The target is a cupin type-2 domain-containing protein, with this sequence: MRMSSCSAAAAVAGLLLGARAQAQEAGLAKPNLVLRQLVEAMPRDASQEVRILTATFKPGDRTVRHSHRFPVTVYVLEGAFTLELKGQPAVVVKAGEAYVEPPHVEMVGYNRSAVEPTKVVIFYVSGRDTPFLDPLH

Its site combines strands with neighboring loops and carries both charged and hydrophobic side chains. The binder is an antibody Fv that starts as: VH: EVQLVQSGAEVKKPGASVKVSCKASGYTFTNYAMHWVRQAPGQGLEWIGYIDPDDGRTTYRRKFQGRVTMTADTSTSTVYMELSSLRSEDTAVYYCARLGGFGLAFAYWGQGTLVTVSS VL: DVQVTQSPSSLSASVGDRVTITCRSSQSFVSLFGGNALSWYLHKPGKAPQLLIYEASKRASGVPDRFSGSGSGTDFTLTISSLQPEDFATYYCQQWGSTSVTFGQGTKVEIK

Structure prediction before any mutation:
Amino acid sequence: MRMSSCSAAAAVAGLLLGARAQAQEAGLAKPNLVLRQLVEAMPRDASQEVRILTATFKPGDRTVRHSHRFPVTVYVLEGAFTLELKGQPAVVVKAGEAYVEPPHVEMVGYNRSAVEPTKVVIFYVSGRDTPFLDPLH
Amino acid sequence: EVQLVQSGAEVKKPGASVKVSCKASGYTFTNYAMHWVRQAPGQGLEWIGYIDPDDGRTTYRRKFQGRVTMTADTSTSTVYMELSSLRSEDTAVYYCARLGGFGLAFAYWGQGTLVTVSS
Amino acid sequence: DVQVTQSPSSLSASVGDRVTITCRSSQSFVSLFGGNALSWYLHKPGKAPQLLIYEASKRASGVPDRFSGSGSGTDFTLTISSLQPEDFATYYCQQWGSTSVTFGQGTKVEIK
């Protein structure tokens, strides 16, 4: 039985005392695959450090010019994120999309919009206490 | 436990060269750049440059261009800094240093190597 | 090339005093994600420098609470809220430029 609009029972999903009234059944979550990619140059340390960062880029905000030692995965929550990678065409990552930034590639990331913010989530697996980026100037 | 262990003190004459070593342990050597910083007597800290041991790439402060050479030996996890055409003002304690995780900050330092340049 | 100037060059203080050291850089350099790429170090003769503060305001691991950093852009402050005997040392701020790293000239904190 599905109570699509009876949200009043959401927090009060009933505690039953033997006798049966209507029950609310949960469904199974359905994952949506956003990215699946073989990557090289992952850290090979015995223990690895996982970092998750969030960042908001106001209109026109940009990173310094930099590189990373290991692959960096960016997921765009809102807006669009533009990456300029040395030796490659610019990449635009839209909301709901992800991109793996290759290691050892000089890059700048920025928000091209004049009016809308861009919000991202960043996933980084590295060696212990690895600097998040290497500044290249 | 990251450790940076440097070679011993050196005494040199003006015009000579010196090569200081920094042996790294406790981490994956090729994953981290190694920086060099010095302090002359009565002076502050002065950054010299860095080497990336993964590909041998270097960046040097402009005043040391042409006089400093940094190298890395991945088989021994050791970086070297060579300073040529020594002058008395190159008398200093030389440190190797490595960045930590966030902040672009030097979290790990060698014990220092005194280089004395005197006639 | 970023110039970094500390003030004062030296100061005399007693145990328990509040000490404030300032650092001004000629240019602003911000880390990738909004942190100021300015660090503070403690240095004693015969020892390696010790990181105290990174990203202007964050304490490094094992650094006591009496050390705090503040500021943004080009103006930064290190505060020692209650000076302890082990705090008599020279303090350096450090900033990144586009092609180089620059330390302030240092502030020597001496016992009164």

Binder residues take the prefix H: (heavy chain) or L: (light chain), target residues take none, and numbering is sequential along each chain. Every structure and effect on binding described here is computed rather than measured.

The first trial, H:N31F in CDR-H1, is predicted to impair binding. The asparagine rests against F70 while its backbone hydrogen-bonds to R69. The phenylalanine variant cannot be placed reliably, so the cause is unclear.

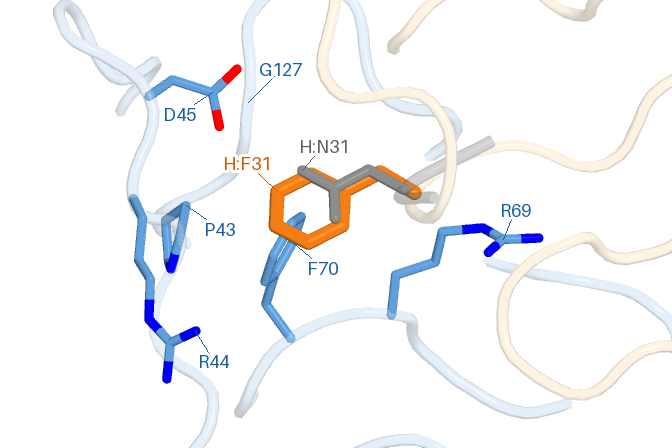
H:N31F overlaid on the earlier pose near R69 and F70, with the old side chain gray, the new one orange and target residues blue. Each close-up shows one of several predicted models, with close polar atoms joined by dashes; only those that persist from model to model count as bonds in the text.

With H:G101R in CDR-H3, predicted binding is far stronger. Glycine offers only backbone hydrogen bonds, to R51, D129 and F132. Arginine forms salt bridges with E49 and D129, which probably outweigh its closeness to the positive R51. The pose also shifts, and H:N31 and H:Y32 gain hydrogen bonds to D129. The replacement is kept.

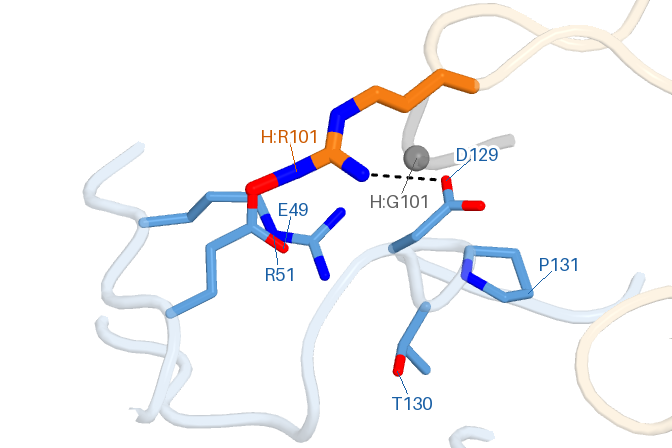
H:G101R with E49, R51 and D129.

H:L104V, in the same loop, is expected to enhance affinity and is carried forward. Leucine touches V64, L133 and P135, whereas valine reaches only P135. H:R101 gains a backbone hydrogen bond with F132, suggesting that the smaller side chain lets the loop settle.

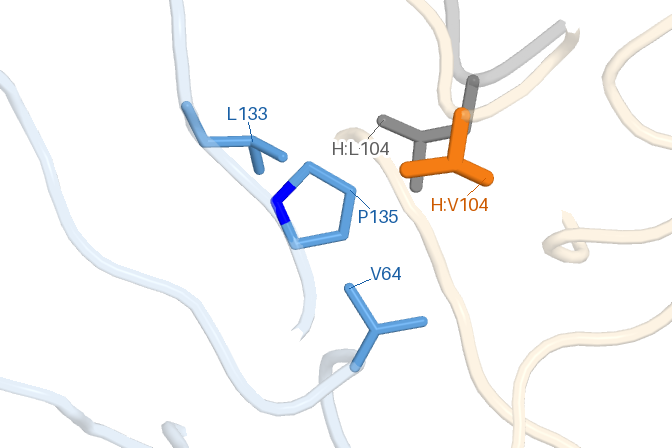
H:L104V with V64, L133 and P135.

L:F29L in CDR-L1 ranks far worse than the best design so far. The phenylalanine lies against R62, T63 and V64. Leucine may be a poor substitute for that flat ring, but the variant has no dependable pose to show it.

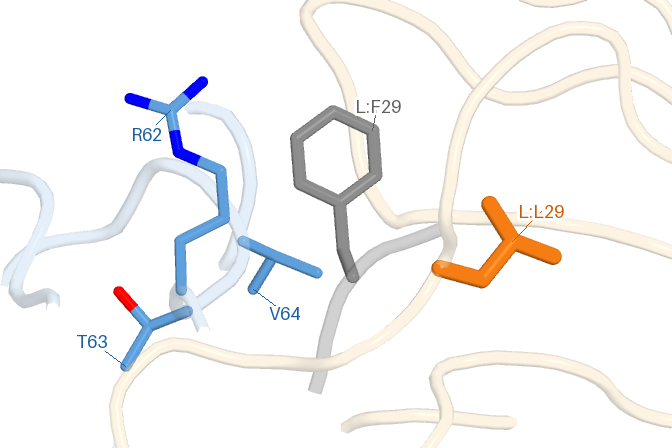
L:F29L overlaid on the earlier pose beside R62, T63 and V64.

L:G97W in CDR-L3 is expected to reduce affinity sharply. Glycine only grazes L136, and the variant's placement is uncertain. The loop may need glycine's flexibility or small size, though the contacts do not settle this.

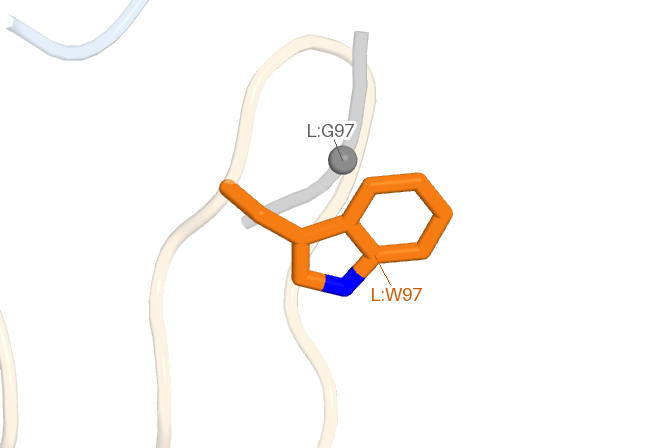
L:G97W, with no target residue near enough to draw.

Pairing H:R57Y in CDR-H2 with L:T99E in CDR-L3 leaves predicted binding about the same, and neither is kept. Tyrosine sits against H137, which arginine only brushed, while L:99 stays at the margin of R65 and L136. H:Y50 loses its hold on H137, perhaps cancelling any gain.

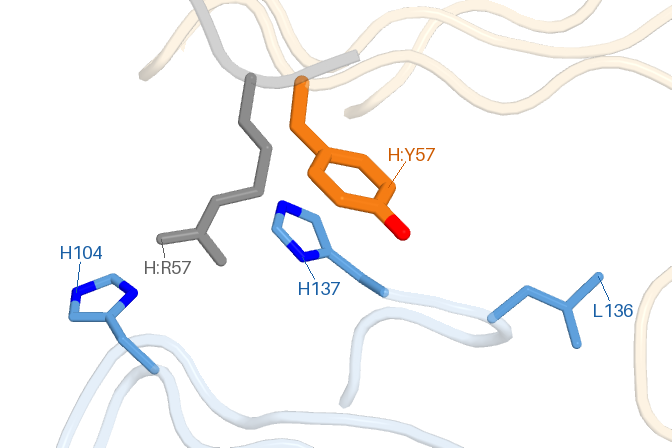
H:R57Y with H104, L136 and H137.

The H:R101E variant is expected to be a weaker binder. Reversing the charge removes the salt bridges to E49 and D129 and the backbone bond with F132, leaving only slight contact with F132. Those acidic neighbors probably repel glutamate, despite the nearby R51.

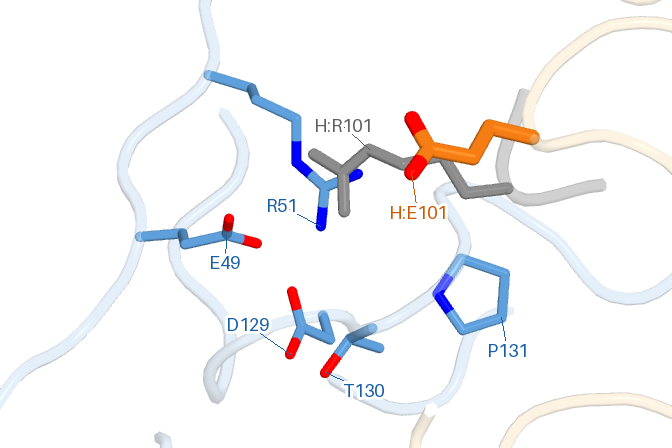
H:R101E with E49, R51 and D129.

H:D52Q in CDR-H2 is predicted to impair binding severely. Aspartate forms a salt bridge with R69 and a hydrogen bond to H137, while neutral glutamine merely skims R69, D134 and P135. H:D54 picks up a bridge to R69, apparently without making up the loss.

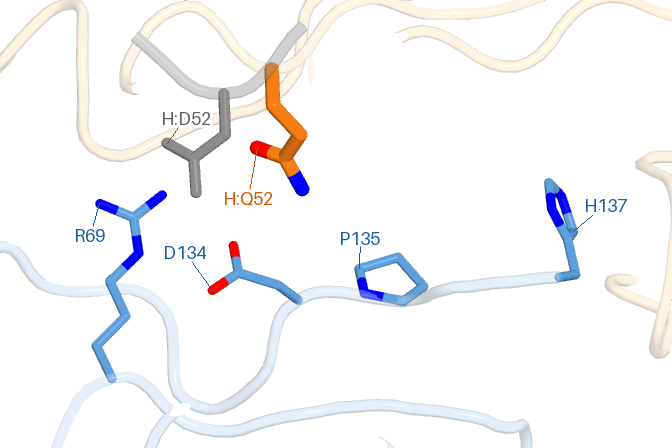
H:D52Q with R69, D134, P135 and H137.

H:D52R together with L:V101I in CDR-L3 ranks far worse. Arginine puts a positive charge beside R69, where aspartate had a salt bridge. Isoleucine meets H137, whereas valine scarcely reached L136. Repulsion is a plausible cause, but the trial does not separate the replacements.

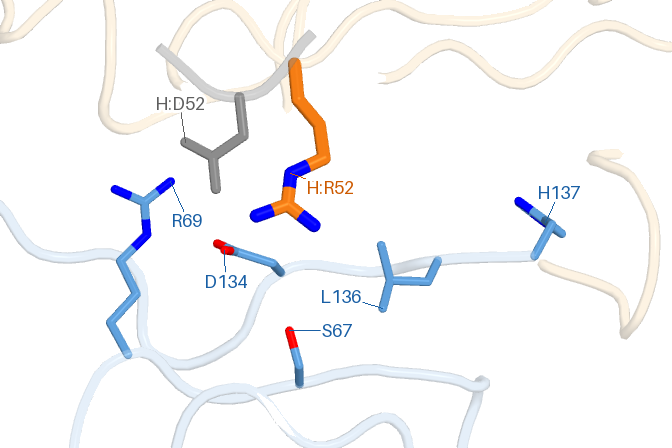
H:D52R with R69, D134 and H137.

When H:D52R is combined with L:V30S in CDR-L1, predicted binding is weaker. Arginine again faces R69. Valine had nestled against F57, D61 and R62, with backbone bonds to R62 and V64; serine engages only D61, to which it hydrogen-bonds. Either change could contribute.

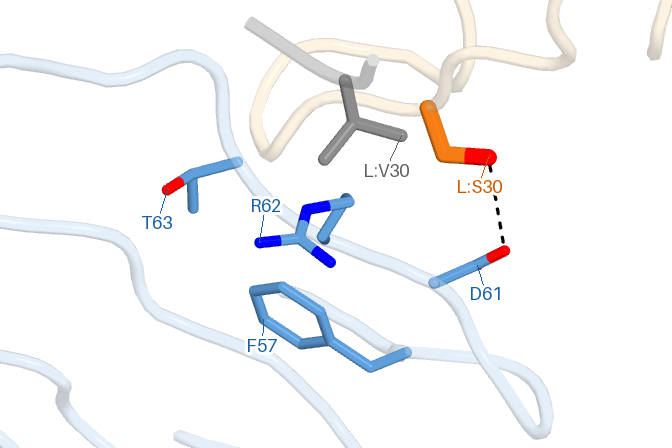
L:V30S with F57, D61, R62 and T63.

H:F102D in CDR-H3 plus L:T99D in CDR-L3 is predicted to improve binding, and both are kept. H:F102 hardly touched R51, but aspartate forms a salt bridge with it. L:99 remains peripheral, near L136. Elsewhere, H:R57 gains a bridge to E106, H:R101 loses its bridge to D129, and H:V104 moves from P135 to L133. Pairing with R51 is an appealing explanation, although neither replacement is tested alone.

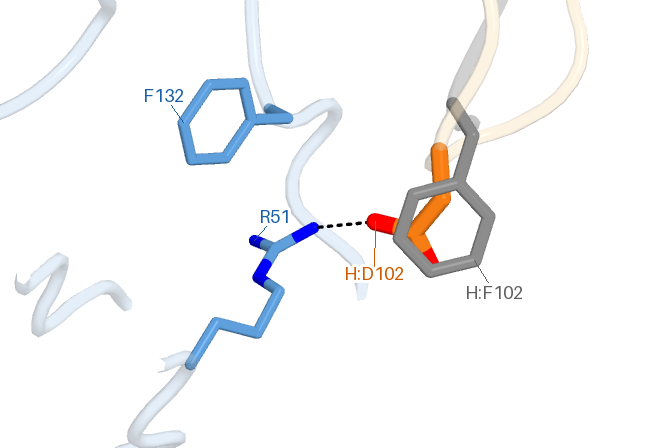
H:F102D with R51 and F132.

H:Y32Q in CDR-H1 with L:F29Y in CDR-L1 is expected to reduce affinity greatly. Glutamine keeps contact with P131 and bonds to the backbone of D129, but loses the ring's packing against D129. At L:29, contact along R62, T63 and V64 dwindles to a brush with V64, perhaps because the added hydroxyl fits poorly. Each replacement's share is unknown.

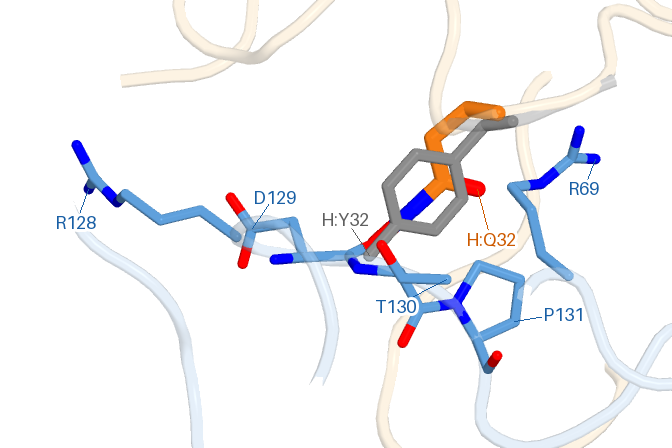
H:Y32Q near D129 and P131, with the old binder overlaid on the new pose.

The combination of H:A33S in CDR-H1 and L:F33Y in CDR-L1 ranks worse. Serine loses alanine's faint contact with R69 and H137. Tyrosine preserves the packing against L53, F132 and L133 and adds a hydrogen bond to the L133 backbone. Losses nearby, including that of L:L32 against I122, may outweigh this bond, but the cause is uncertain.

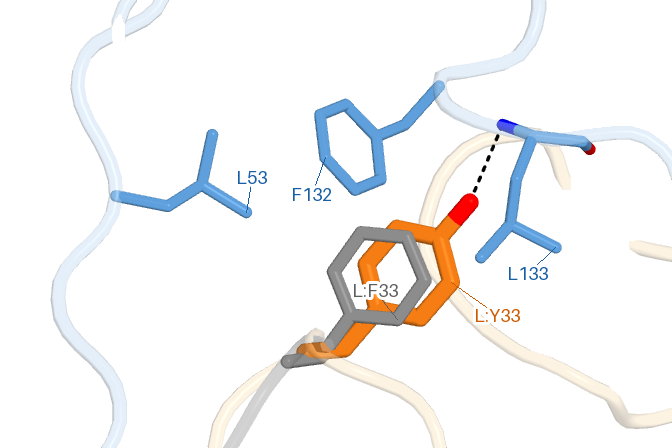
L:F33Y with L53, F132 and L133.

L:F29L, now made in the updated best design so far, again gives far weaker predicted binding. It removes the ring lying along R62, T63 and V64, and once more no trustworthy pose emerges.

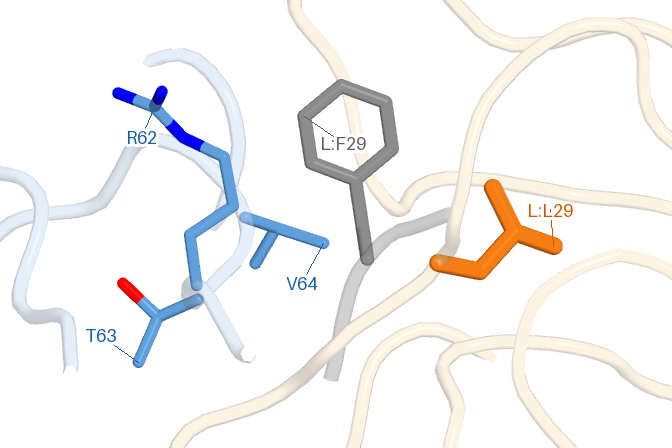
L:F29L superimposed on the earlier pose, with R62, T63 and V64.

H:Y32S on its own is predicted to impair binding. Serine still touches P131 but loses tyrosine's hydrogen bond and packing with D129, presumably because it is too short. Neighboring H:N31 also gives up its bonds to the backbone of R128 and D129.

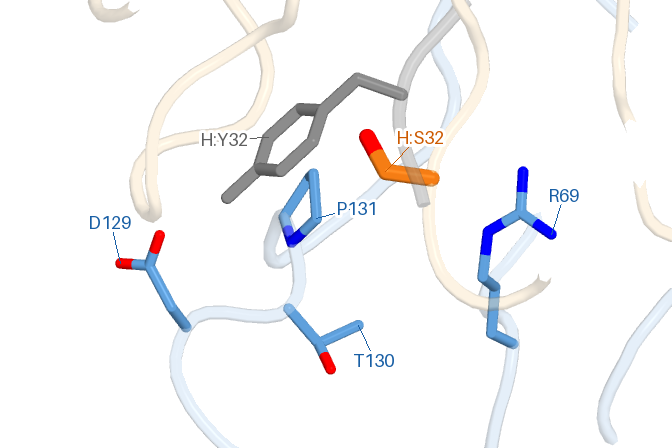
H:Y32S with R69, D129, T130 and P131.

H:D54Y in CDR-H2 ranks about the same and is not kept. Aspartate has only marginal contact with R69, while tyrosine leans on the target's H104. Meanwhile, L:F33 loses contact with L133. A new contact need not bring a net gain.

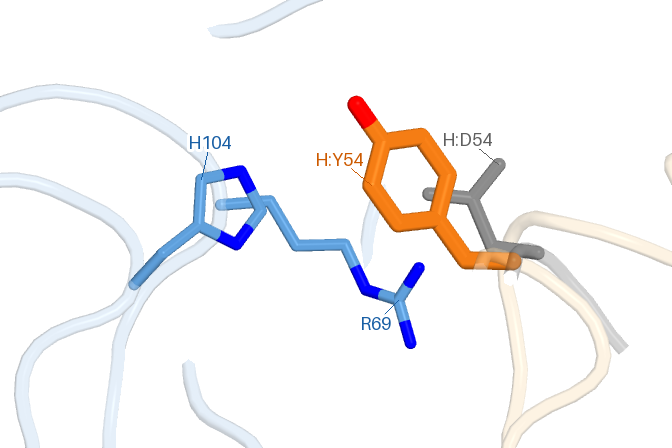
H:D54Y with R69 and H104.

The H:V104Y variant is expected to be a weaker binder. Tyrosine retains valine's contact with L133 and adds V64, but L:V30 loses its backbone bond with V64, and L:L32 and L:F33 lose L133. The large ring seems to crowd CDR-L1, which fits valine also ranking above leucine here.

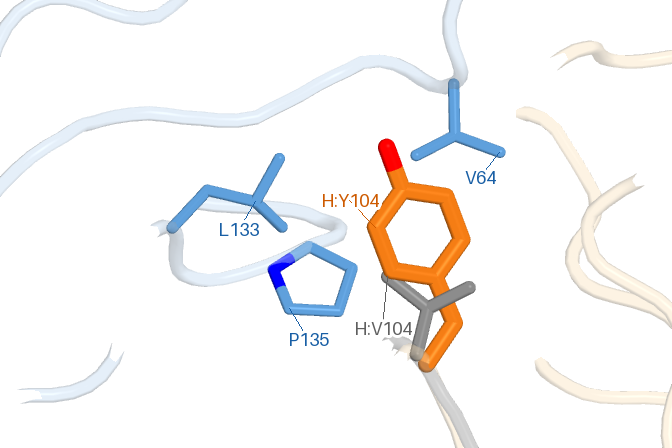
H:V104Y with V64, L133 and P135.

The best design overall carries H:G101R, H:F102D, H:L104V and L:T99D. It ranks far better than the start, and its interface is predicted with confidence. Its sequence is: VH: EVQLVQSGAEVKKPGASVKVSCKASGYTFTNYAMHWVRQAPGQGLEWIGYIDPDDGRTTYRRKFQGRVTMTADTSTSTVYMELSSLRSEDTAVYYCARLGRDGVAFAYWGQGTLVTVSS VL: DVQVTQSPSSLSASVGDRVTITCRSSQSFVSLFGGNALSWYLHKPGKAPQLLIYEASKRASGVPDRFSGSGSGTDFTLTISSLQPEDFATYYCQQWGSDSVTFGQGTKVEIK

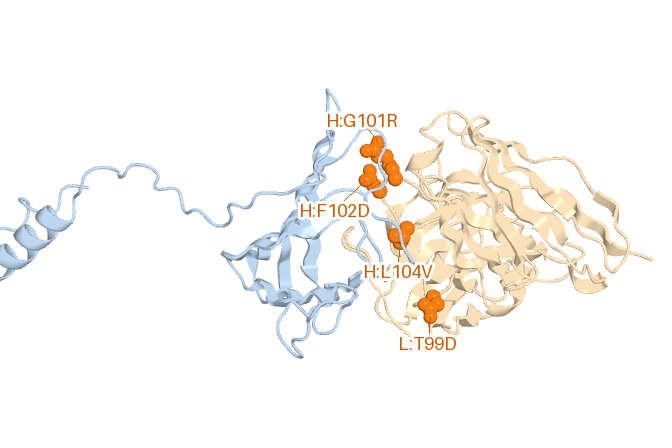
The final complex, with the target pale blue, the binder pale orange and side chains that differ from the start as orange spheres.

The predictions favor a binder that matches this target's charges locally: arginine at H:101 for E49, and aspartate at H:52 for R69. Aspartate at H:102 complements R51, although its benefit is seen only alongside L:T99D.

Around these charges, they favor tyrosine at H:32 against D129 and P131, phenylalanine at L:29 along R62 to V64, and a compact valine at H:104 beside L133. The nonpolar L:V30, L:L32 and L:F33 together cover L53, F57, I122, F132 and L133, while H:Y50 and L:W96, both untested, cover the stretch from P135 to H137. Tyrosine at H:54, or at H:57 together with L:T99E, makes little predicted difference.

The changes to avoid, by these predictions, are reversing the charge at H:101, giving up the acid at H:52, removing the ring at L:29 or H:32, and placing a bulky aromatic side chain at H:31, H:104 or L:97.